The surface this binder covers is a mostly basic patch on a cysteine methyltransferase from a Parcubacteria group bacterium. It combines the start of the target's chain, a helix with an exposed polar face, and a flexible tail rich in proline and leucine. Everything said here about structure and binding is computed; nothing has been measured in a laboratory.

The target, cysteine methyltransferase, has this sequence: MKLRNRIFKIVSLIPRGSVTTYKAIADAVKIKNSRLIGSILHTNTDPKNVPCHRVIRSDGGIADGYAFGGAPAQRKKLENEDITFTNDRVAVRKHFWQPERFSNSPQLPQSAPELTRPYRD

The starting binder, a small helical protein of 93 residues, has this one: LIDEIERIIRGLDPSAAGELRRELYANMGESEEVEYIVSSIEEHFYASDERTRERALRRARRRMERLPEEYVEIAYYTIYGVARPAREARLRQ

Predicted starting complex, target first:
Amino acid sequence: MKLRNRIFKIVSLIPRGSVTTYKAIADAVKIKNSRLIGSILHTNTDPKNVPCHRVIRSDGGIADGYAFGGAPAQRKKLENEDITFTNDRVAVRKHFWQPERFSNSPQLPQSAPELTRPYRD
Amino acid sequence: LIDEIERIIRGLDPSAAGELRRELYANMGESEEVEYIVSSIEEHFYASDERTRERALRRARRRMERLPEEYVEIAYYTIYGVARPAREARLRQ
Repeated sequence: MKLRNRIFKIVSLIPRGSVTTYKAIADAVKIKNSRLIGSILHTNTDPKNVPCHRVIRSDGGIADGYAFGGAPAQRKKLENEDITFTNDRVAVRKHFWQPERFSNSPQLPQSAPELTRPYRD
Repeated sequence: LIDEIERIIRGLDPSAAGELRRELYANMGESEEVEYIVSSIEEHFYASDERTRERALRRARRRMERLPEEYVEIAYYTIYGVARPAREARLRQ
């Protein structure tokens, strides 16, 4: 299963009124750089079935990069779900949903394919 | 995906080269294969003539065609993420 599809499946399971974090998703799919999760979620074209507005930063911050109207739109959607904000930050501990680990999560290589293979013809 | 990677790179301002280098290493590692791809992309940005820039991008593309599909996917989202802020700034104009 492609990495994007696994991440979108996780996001589709976040209940209304709950949030998770880019880091929690990254950990669940064994990716070190949580910014990659944000880049993938930005490609979402189906926000009704893949509620990426429920994914926030670990510190409760809402990034400007929400694909469907930026931080103001994301905050409005979360407030409509009774998510609690203190200033500009979500009360993460109150609303946190822990993603399940994929049992067959792809093991993304930490290094590119080894270059010991000859490739010049 | 590699056609999309090439298209995104062609649209990036050379000022993005440093961030792109850092993000590619962070997400793909610093193997010789990744170093070759990064240096080829940097040559595409900094070479003085268009023919050299075009050859450099073709070298990067050819090397990416040898990667496992998961690496190509990681490269794509890395490059997409670097390009996103500049593209969003242009759309707001």

On the target, Lys2, Arg4, Arg6 and Arg35 supply positive charge, Ser39, His42 and Thr43 line the helix, and Pro106 to Pro109 belong to the tail. The binder meets them mainly with its second and fifth helices. In the starting model, binder Glu23 forms a salt bridge with target Arg35, and binder Asn27 hydrogen-bonds to target Asn33. Along helix 5, Glu73 reaches the backbone of Leu3 and Arg4, while Tyr77 and Tyr80 lie against the target's helix. Each round changes one or two binder residues and compares the result with the baseline, the best design so far.

The first round tests Val34Ala. Val34 sits on the binder's helix 3 and makes only slight contact with target Leu115. What the Val34Ala variant is predicted to do to binding, relative to the baseline, is essentially nothing, so the baseline stays. Ala34 has no lasting contact with the target, and the modelled pose shifts enough for binder Tyr71 to lose its packing on Pro109. Trimming a side chain that contributes so little probably costs little.

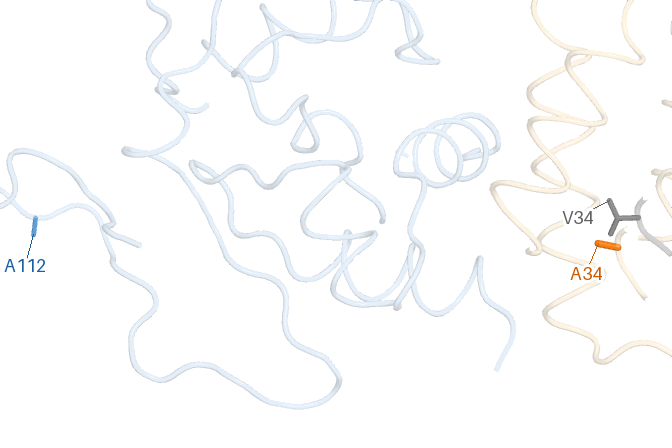
Close-up of Val34Ala near target Ala112, with the old side chain in gray, the new one in orange and the target's residues in blue. Each close-up shows one of several predicted models, with close polar atoms joined by dashes; a bond that most other predictions lack is treated as absent in the text.

Next comes Gly81Leu, on helix 5. Gly81 has no side chain and just grazes target Ser39. Note re Gly81Leu: it is predicted to weaken affinity for the target, and the baseline is kept. The model finds no placement for Leu81 that it can trust, so there are no new contacts to read. A likely reason is size, since leucine needs room where glycine took almost none.

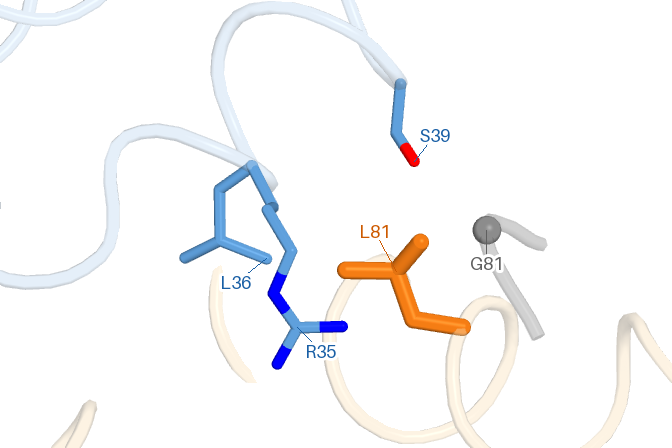
Close-up of Gly81Leu, with target Arg35, Leu36 and Ser39.

The following round pairs Glu23Leu + Pro68Val. Glu23, on helix 2, holds the salt bridge with target Arg35; Pro68, in the loop before helix 5, has no steady contact with the target. Model output for the pair: severely impaired binding to the target, as predicted, so neither mutation is carried forward. The variant's pose is too uncertain to interpret. Leucine carries no charge and cannot replace the salt bridge, which may explain much of the loss, but the two changes are not tested apart.

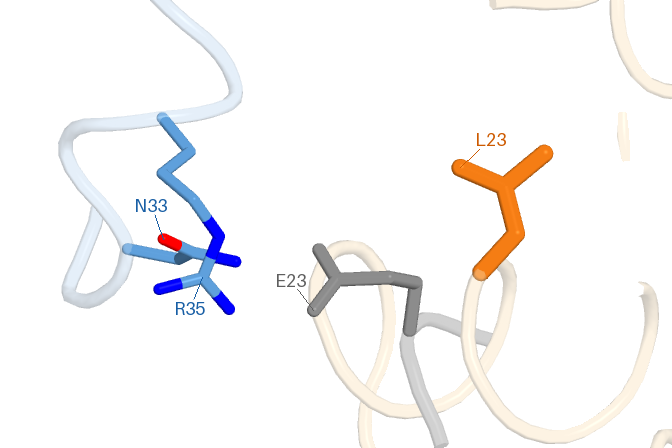
Close-up of Glu23Leu, laid onto the earlier design's pose, with target Asn33 and Arg35.

Glu33Gln + Glu70Asp is a gentler pair. Glu33, on helix 3, packs against target Leu115, and Glu70, at the start of helix 5, packs against target Leu108. With both mutations, this binder is predicted to grip the target about the same, and the baseline does not change. In the shifted pose, Gln33 has only a passing contact with Thr116 and Asp70 with Pro106. Both substitutions stay polar and close in size to the originals, which probably keeps the effect small.

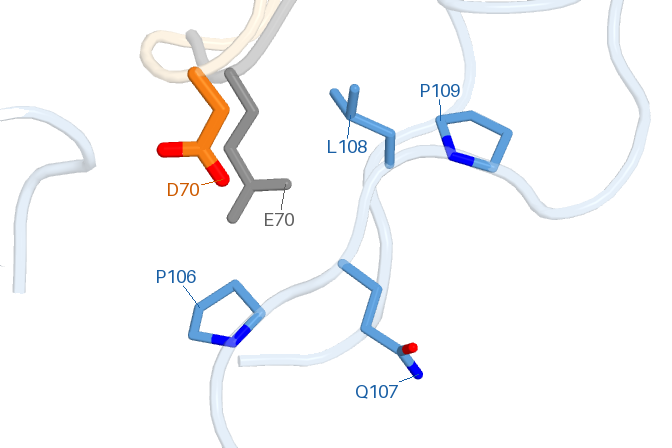
Close-up of Glu70Asp, with target Pro106, Gln107, Leu108 and Pro109.

Another pair follows, Glu32Ile + Tyr77Ile. Glu32, on helix 3, has no steady contact with the target. Tyr77, in the middle of helix 5, lies against target Arg4, Ser39, Ile40 and Thr43. What this variant is predicted to do to binding, relative to the baseline, is reduce it by a wide margin; both mutations are dropped. No reliable pose emerges. Isoleucine lacks tyrosine's ring and its hydroxyl, so the change at 77 is a plausible cause, though Glu32Ile may also contribute.

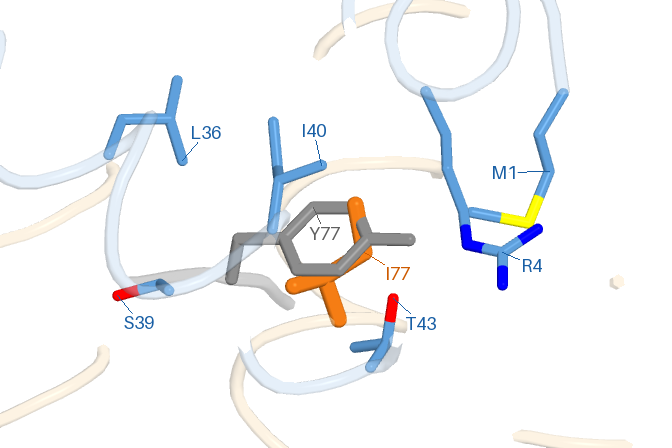
Close-up of Tyr77Ile, with target Met1, Arg4, Leu36, Ser39, Ile40 and Thr43.

Glu73Pro goes to the binder residue nearest the start of the target's chain. Glu73 packs on target Lys2 and Leu3, and its side chain hydrogen-bonds to the backbone of Leu3 and Arg4. Note re Glu73Pro: the prediction is a large loss of affinity for the target, and the baseline stands. The model cannot place Pro73 with confidence. Proline has no acid group to make those hydrogen bonds; it also tends to disrupt helices, and this round cannot separate the two effects.

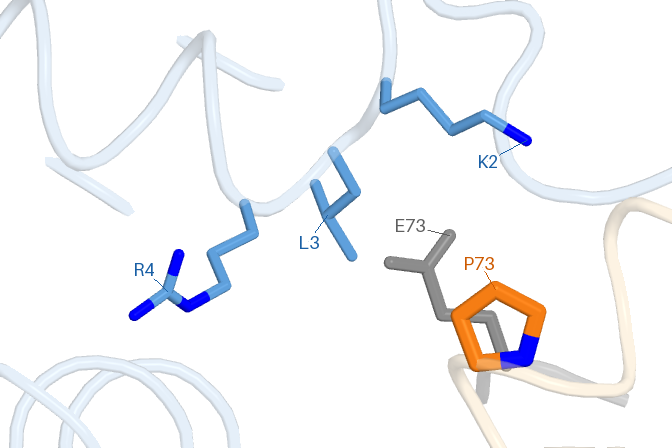
Close-up of Glu73Pro, with target Lys2, Leu3 and Arg4.

Asn27Glu turns to the end of helix 2, where Asn27 packs on target Asn33 and hydrogen-bonds to it. Model output for Asn27Glu: binding to the target is predicted to be strongly impaired, so Asn27 remains. Glu27 has no dependable position in the model. Glutamate is both larger than asparagine and charged, and the extra bulk may be hard to fit against Asn33.

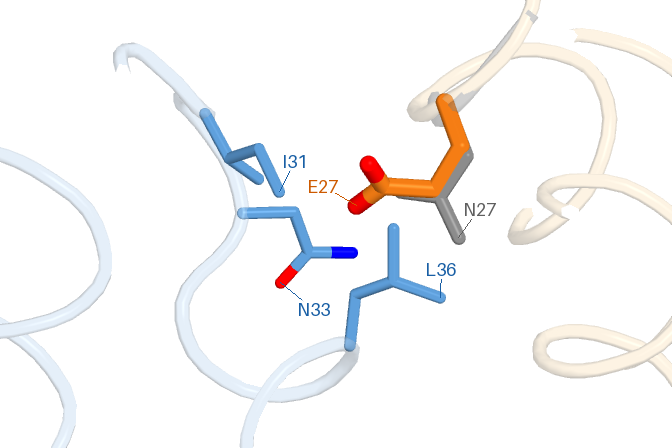
Close-up of Asn27Glu, laid onto the earlier design's pose, with target Ile31, Asn33 and Leu36.

Gly29Asn changes the loop between helices 2 and 3. Gly29 has no steady contact with the target. With Gly29Asn, this binder is predicted to grip the target far worse, and the mutation is discarded. The pose is again unreliable, and the lack of earlier contacts means the interface itself does not explain the loss. One possibility is that the loop needs glycine's unusual backbone freedom, which asparagine does not fully share.

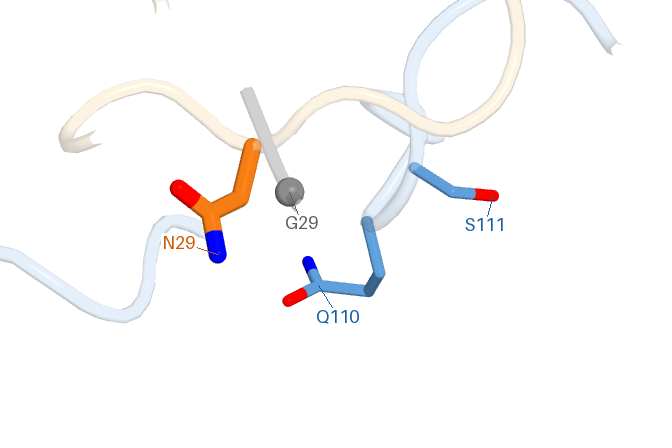
Close-up of Gly29Asn, laid onto the earlier design's pose, with target Gln110 and Ser111.

The next round combines Leu1Glu + Ser31Asn. Leu1, at the start of the binder, touches nothing steadily, and Ser31, in the same loop as Gly29, has a faint contact with target Ala112 and Leu115. What the pair is predicted to do to binding, relative to the baseline, is improve it. Both mutations are carried forward in a new baseline. Glu1 now forms a salt bridge with target Lys2, while Asn31 has no steady contact. The opposite charges offer a sensible reason for the gain, but the pose also shifts and neither mutation is tested alone.

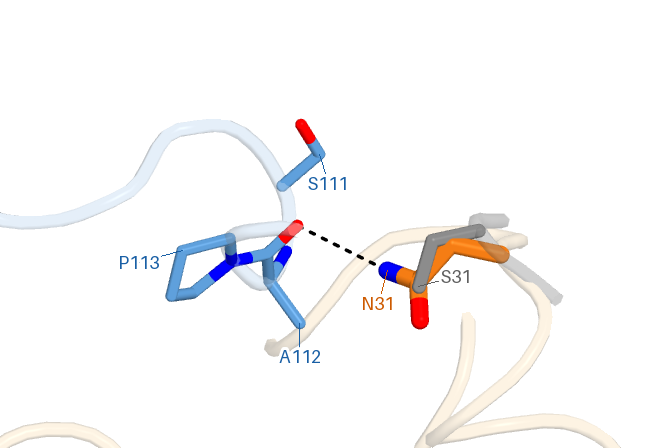
Close-up of Ser31Asn, with target Ser111, Ala112 and Pro113.

Position 27 returns with Asn27Ser. In the baseline, Asn27 still packs on target Asn33 and hydrogen-bonds to it. Note re Asn27Ser: it is predicted to improve affinity for the target, and it joins the baseline. Ser27 keeps the hydrogen bond without the packing. As the pose shifts, binder Ala26 packs on Asn33, and binder Glu70 gains a salt bridge with target Arg6 and packing on Pro106. The smaller polar side chain may let the helix sit in a more favorable place.

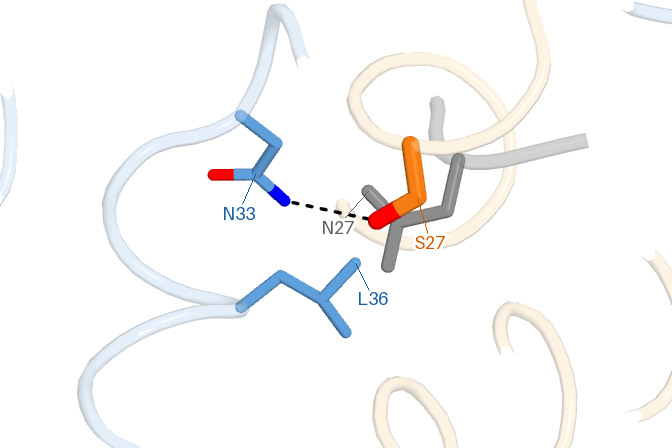
Close-up of Asn27Ser, with target Asn33 and Leu36.

Gly81Arg puts a long, charged side chain where Gly81 only brushes target Ser39. Model output for Gly81Arg: binding to the target is predicted to be badly impaired, so glycine stays. Arg81 packs on target Arg35 and Ser39, but that brings two positive charges close together. Elsewhere, Glu73 loses its hydrogen bond to the backbone of Arg4, Tyr77 its packing on Thr43, and Tyr80 its hydrogen bond to His42. Bulk and charge repulsion together probably push the helix out of place.

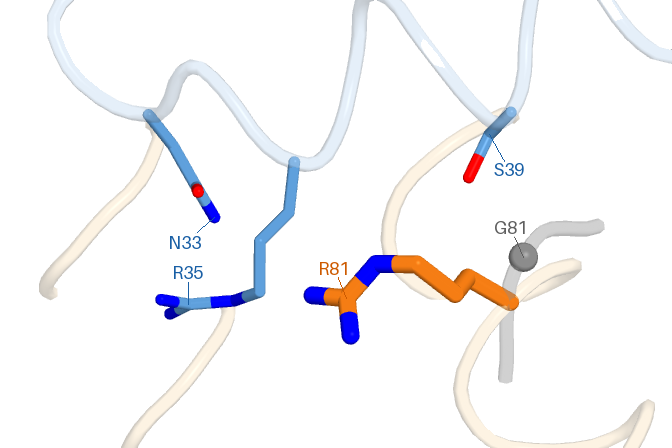
Close-up of Gly81Arg, with target Asn33, Arg35 and Ser39.

Arg92Lys lies near the end of the binder, where Arg92 has no steady contact with the target. With Arg92Lys, this binder is predicted to grip the target about the same, and the baseline keeps its arginine. Lys92 has no steady contact either, although the pose moves somewhat. The swap preserves the positive charge at a place that contributes little, which fits the flat result.

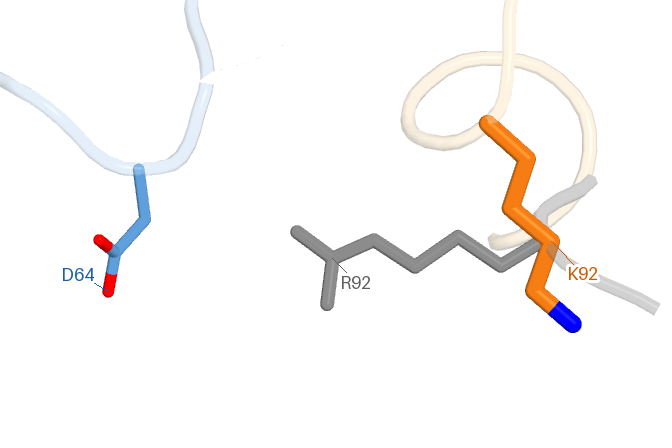
Close-up of Arg92Lys, with target Asp64.

Glu73Lys reverses the charge on the residue that packs on target Lys2 and Leu3 and hydrogen-bonds to the backbone of Leu3 and Arg4. What Glu73Lys is predicted to do to binding, relative to the baseline, is reduce it drastically, and glutamate is retained. No trustworthy pose is available for Lys73. Losing the acid group and placing a positive charge beside Lys2 and Arg4 would both be expected to hurt.

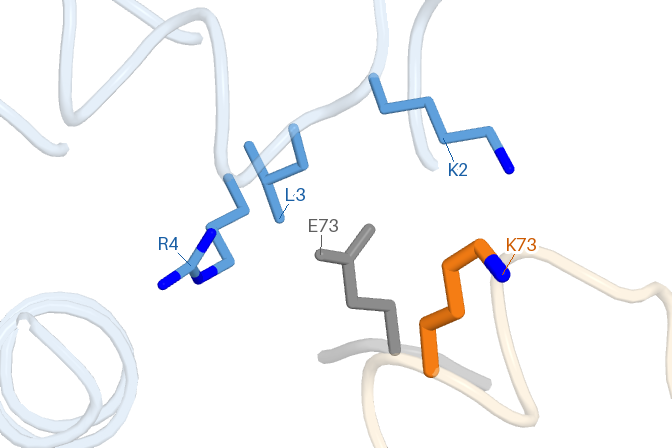
Close-up of Glu73Lys, with target Lys2, Leu3 and Arg4.

Arg84Leu is in the loop just after helix 5. In the baseline, Arg84 packs on target His42 and its side chain hydrogen-bonds to the backbone of Gly38. Note re Arg84Leu: affinity for the target is predicted to improve, and leucine enters the baseline. Leu84 still packs on His42, but the hydrogen bond is gone, and so is Tyr77's packing on Thr43. The contact changes alone therefore do not account for the gain; removing a positive charge from a largely basic surface may help.

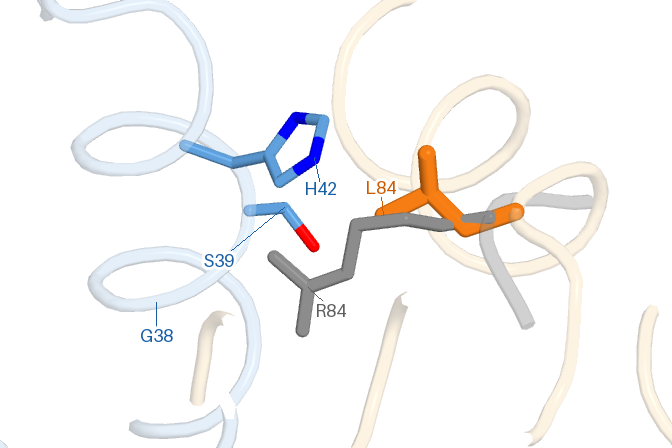
Close-up of Arg84Leu, with target Gly38, Ser39 and His42.

Tyr77Phe removes a single hydroxyl. In the current baseline, Tyr77 packs on target Arg4 and Ile40. Model output for Tyr77Phe: binding to the target is predicted to be greatly impaired, so tyrosine remains. Phe77 moves to pack on Arg35, Leu36 and Ser39. Binder Glu69 gains a salt bridge with Lys2, but Glu1 loses its own, Ala26 no longer packs on Asn33, and Tyr71 loses a hydrogen bond to the backbone of Leu108. The ring is still present, so the missing hydroxyl seems to matter, though the listed contacts show no hydrogen bond from it.

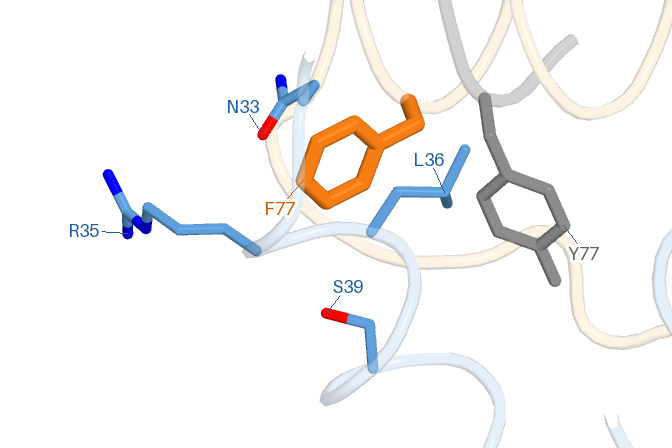
Close-up of Tyr77Phe, with the old binder laid onto the new pose and target Asn33, Arg35, Leu36 and Ser39.

Glu73Trp offers a large aromatic ring in place of the glutamate that contacts Lys2 and Leu3 and hydrogen-bonds to the backbone of Leu3 and Arg4. With Glu73Trp, this binder is predicted to grip the target much worse, and the baseline holds. Trp73 finds no steady contact. The shifted pose also loses the salt bridge between Glu1 and Lys2, Tyr77's packing on Arg4 and Tyr80's packing on Ser39. Tryptophan has size but no negative charge, and the charge appears to be what this spot needs.

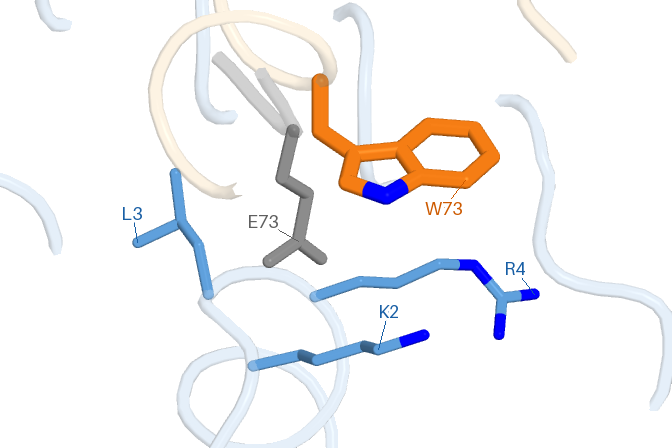
Close-up of Glu73Trp, with target Lys2, Leu3 and Arg4.

Glu33Val + Tyr77Phe brings the phenylalanine back with a second change. Glu33 packs on target Leu115, and Tyr77 on Arg4 and Ile40. What the pair is predicted to do to binding, relative to the baseline, is reduce it by a large margin, and neither mutation is kept. No dependable pose is found. Tyr77Phe alone already gives a large predicted loss, so it is enough to account for this one, and the effect of Val33 remains unknown.

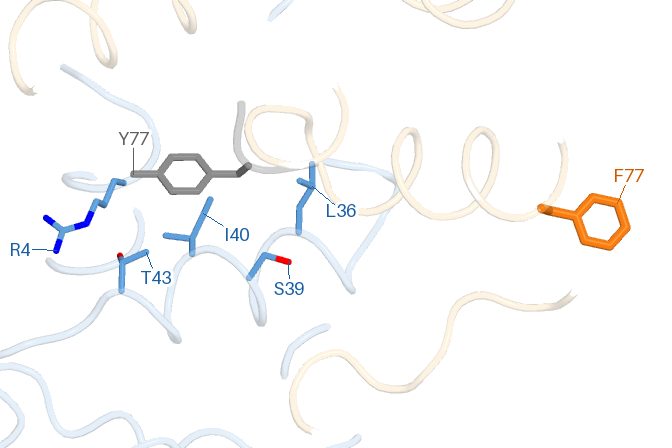
Close-up of Tyr77Phe, laid onto the earlier design's pose, with target Arg4, Leu36, Ser39, Ile40 and Thr43.

The overall best is the baseline that carries Leu1Glu, Ser31Asn, Asn27Ser and Arg84Leu, predicted to bind far better than the starting design. Its sequence is: EIDEIERIIRGLDPSAAGELRRELYASMGENEEVEYIVSSIEEHFYASDERTRERALRRARRRMERLPEEYVEIAYYTIYGVALPAREARLRQ

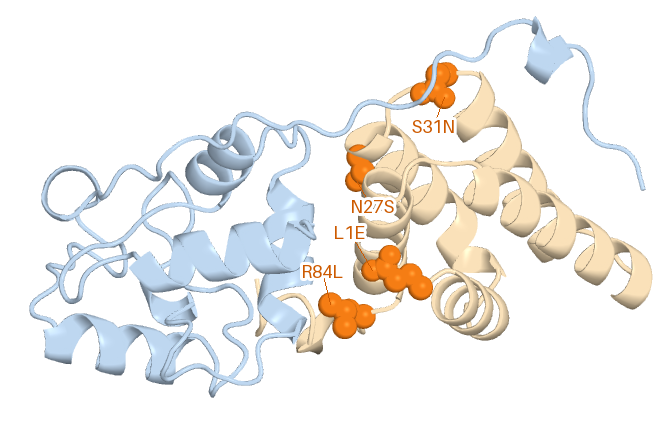
The whole final complex, with the target in pale blue, the binder in pale orange and the side chains that differ from the start as orange spheres.

For this target, the predictions favor negative charge facing the basic start of the chain. Position 73 is the clearest case: it wants glutamate, and proline, lysine and tryptophan all bring large predicted losses. Glu23, bridged to Arg35, looks valuable too, though it was only changed together with Pro68. Glu1 probably helps through Lys2, but its gain is shared with Asn31.

Position 77 wants tyrosine, ring and hydroxyl together, since even phenylalanine is predicted to fail. Tyr71 and Tyr80 also make several modelled contacts, but no mutation tests them. Position 27 wants a small polar side chain beside Asn33: serine is favored over asparagine, and glutamate is strongly disfavored. Position 84 favors leucine over arginine against His42.

The predictions also advise leaving glycine at 81, where both leucine and arginine do harm, and at 29, where asparagine does. Positions 34 and 92 tolerate the mild changes tried, as do 33 and 70 when changed together to similar polar residues. Above all, avoid adding positive charge near Lys2, Arg4 and Arg35, and avoid bulk where the binder's helix runs close to the target.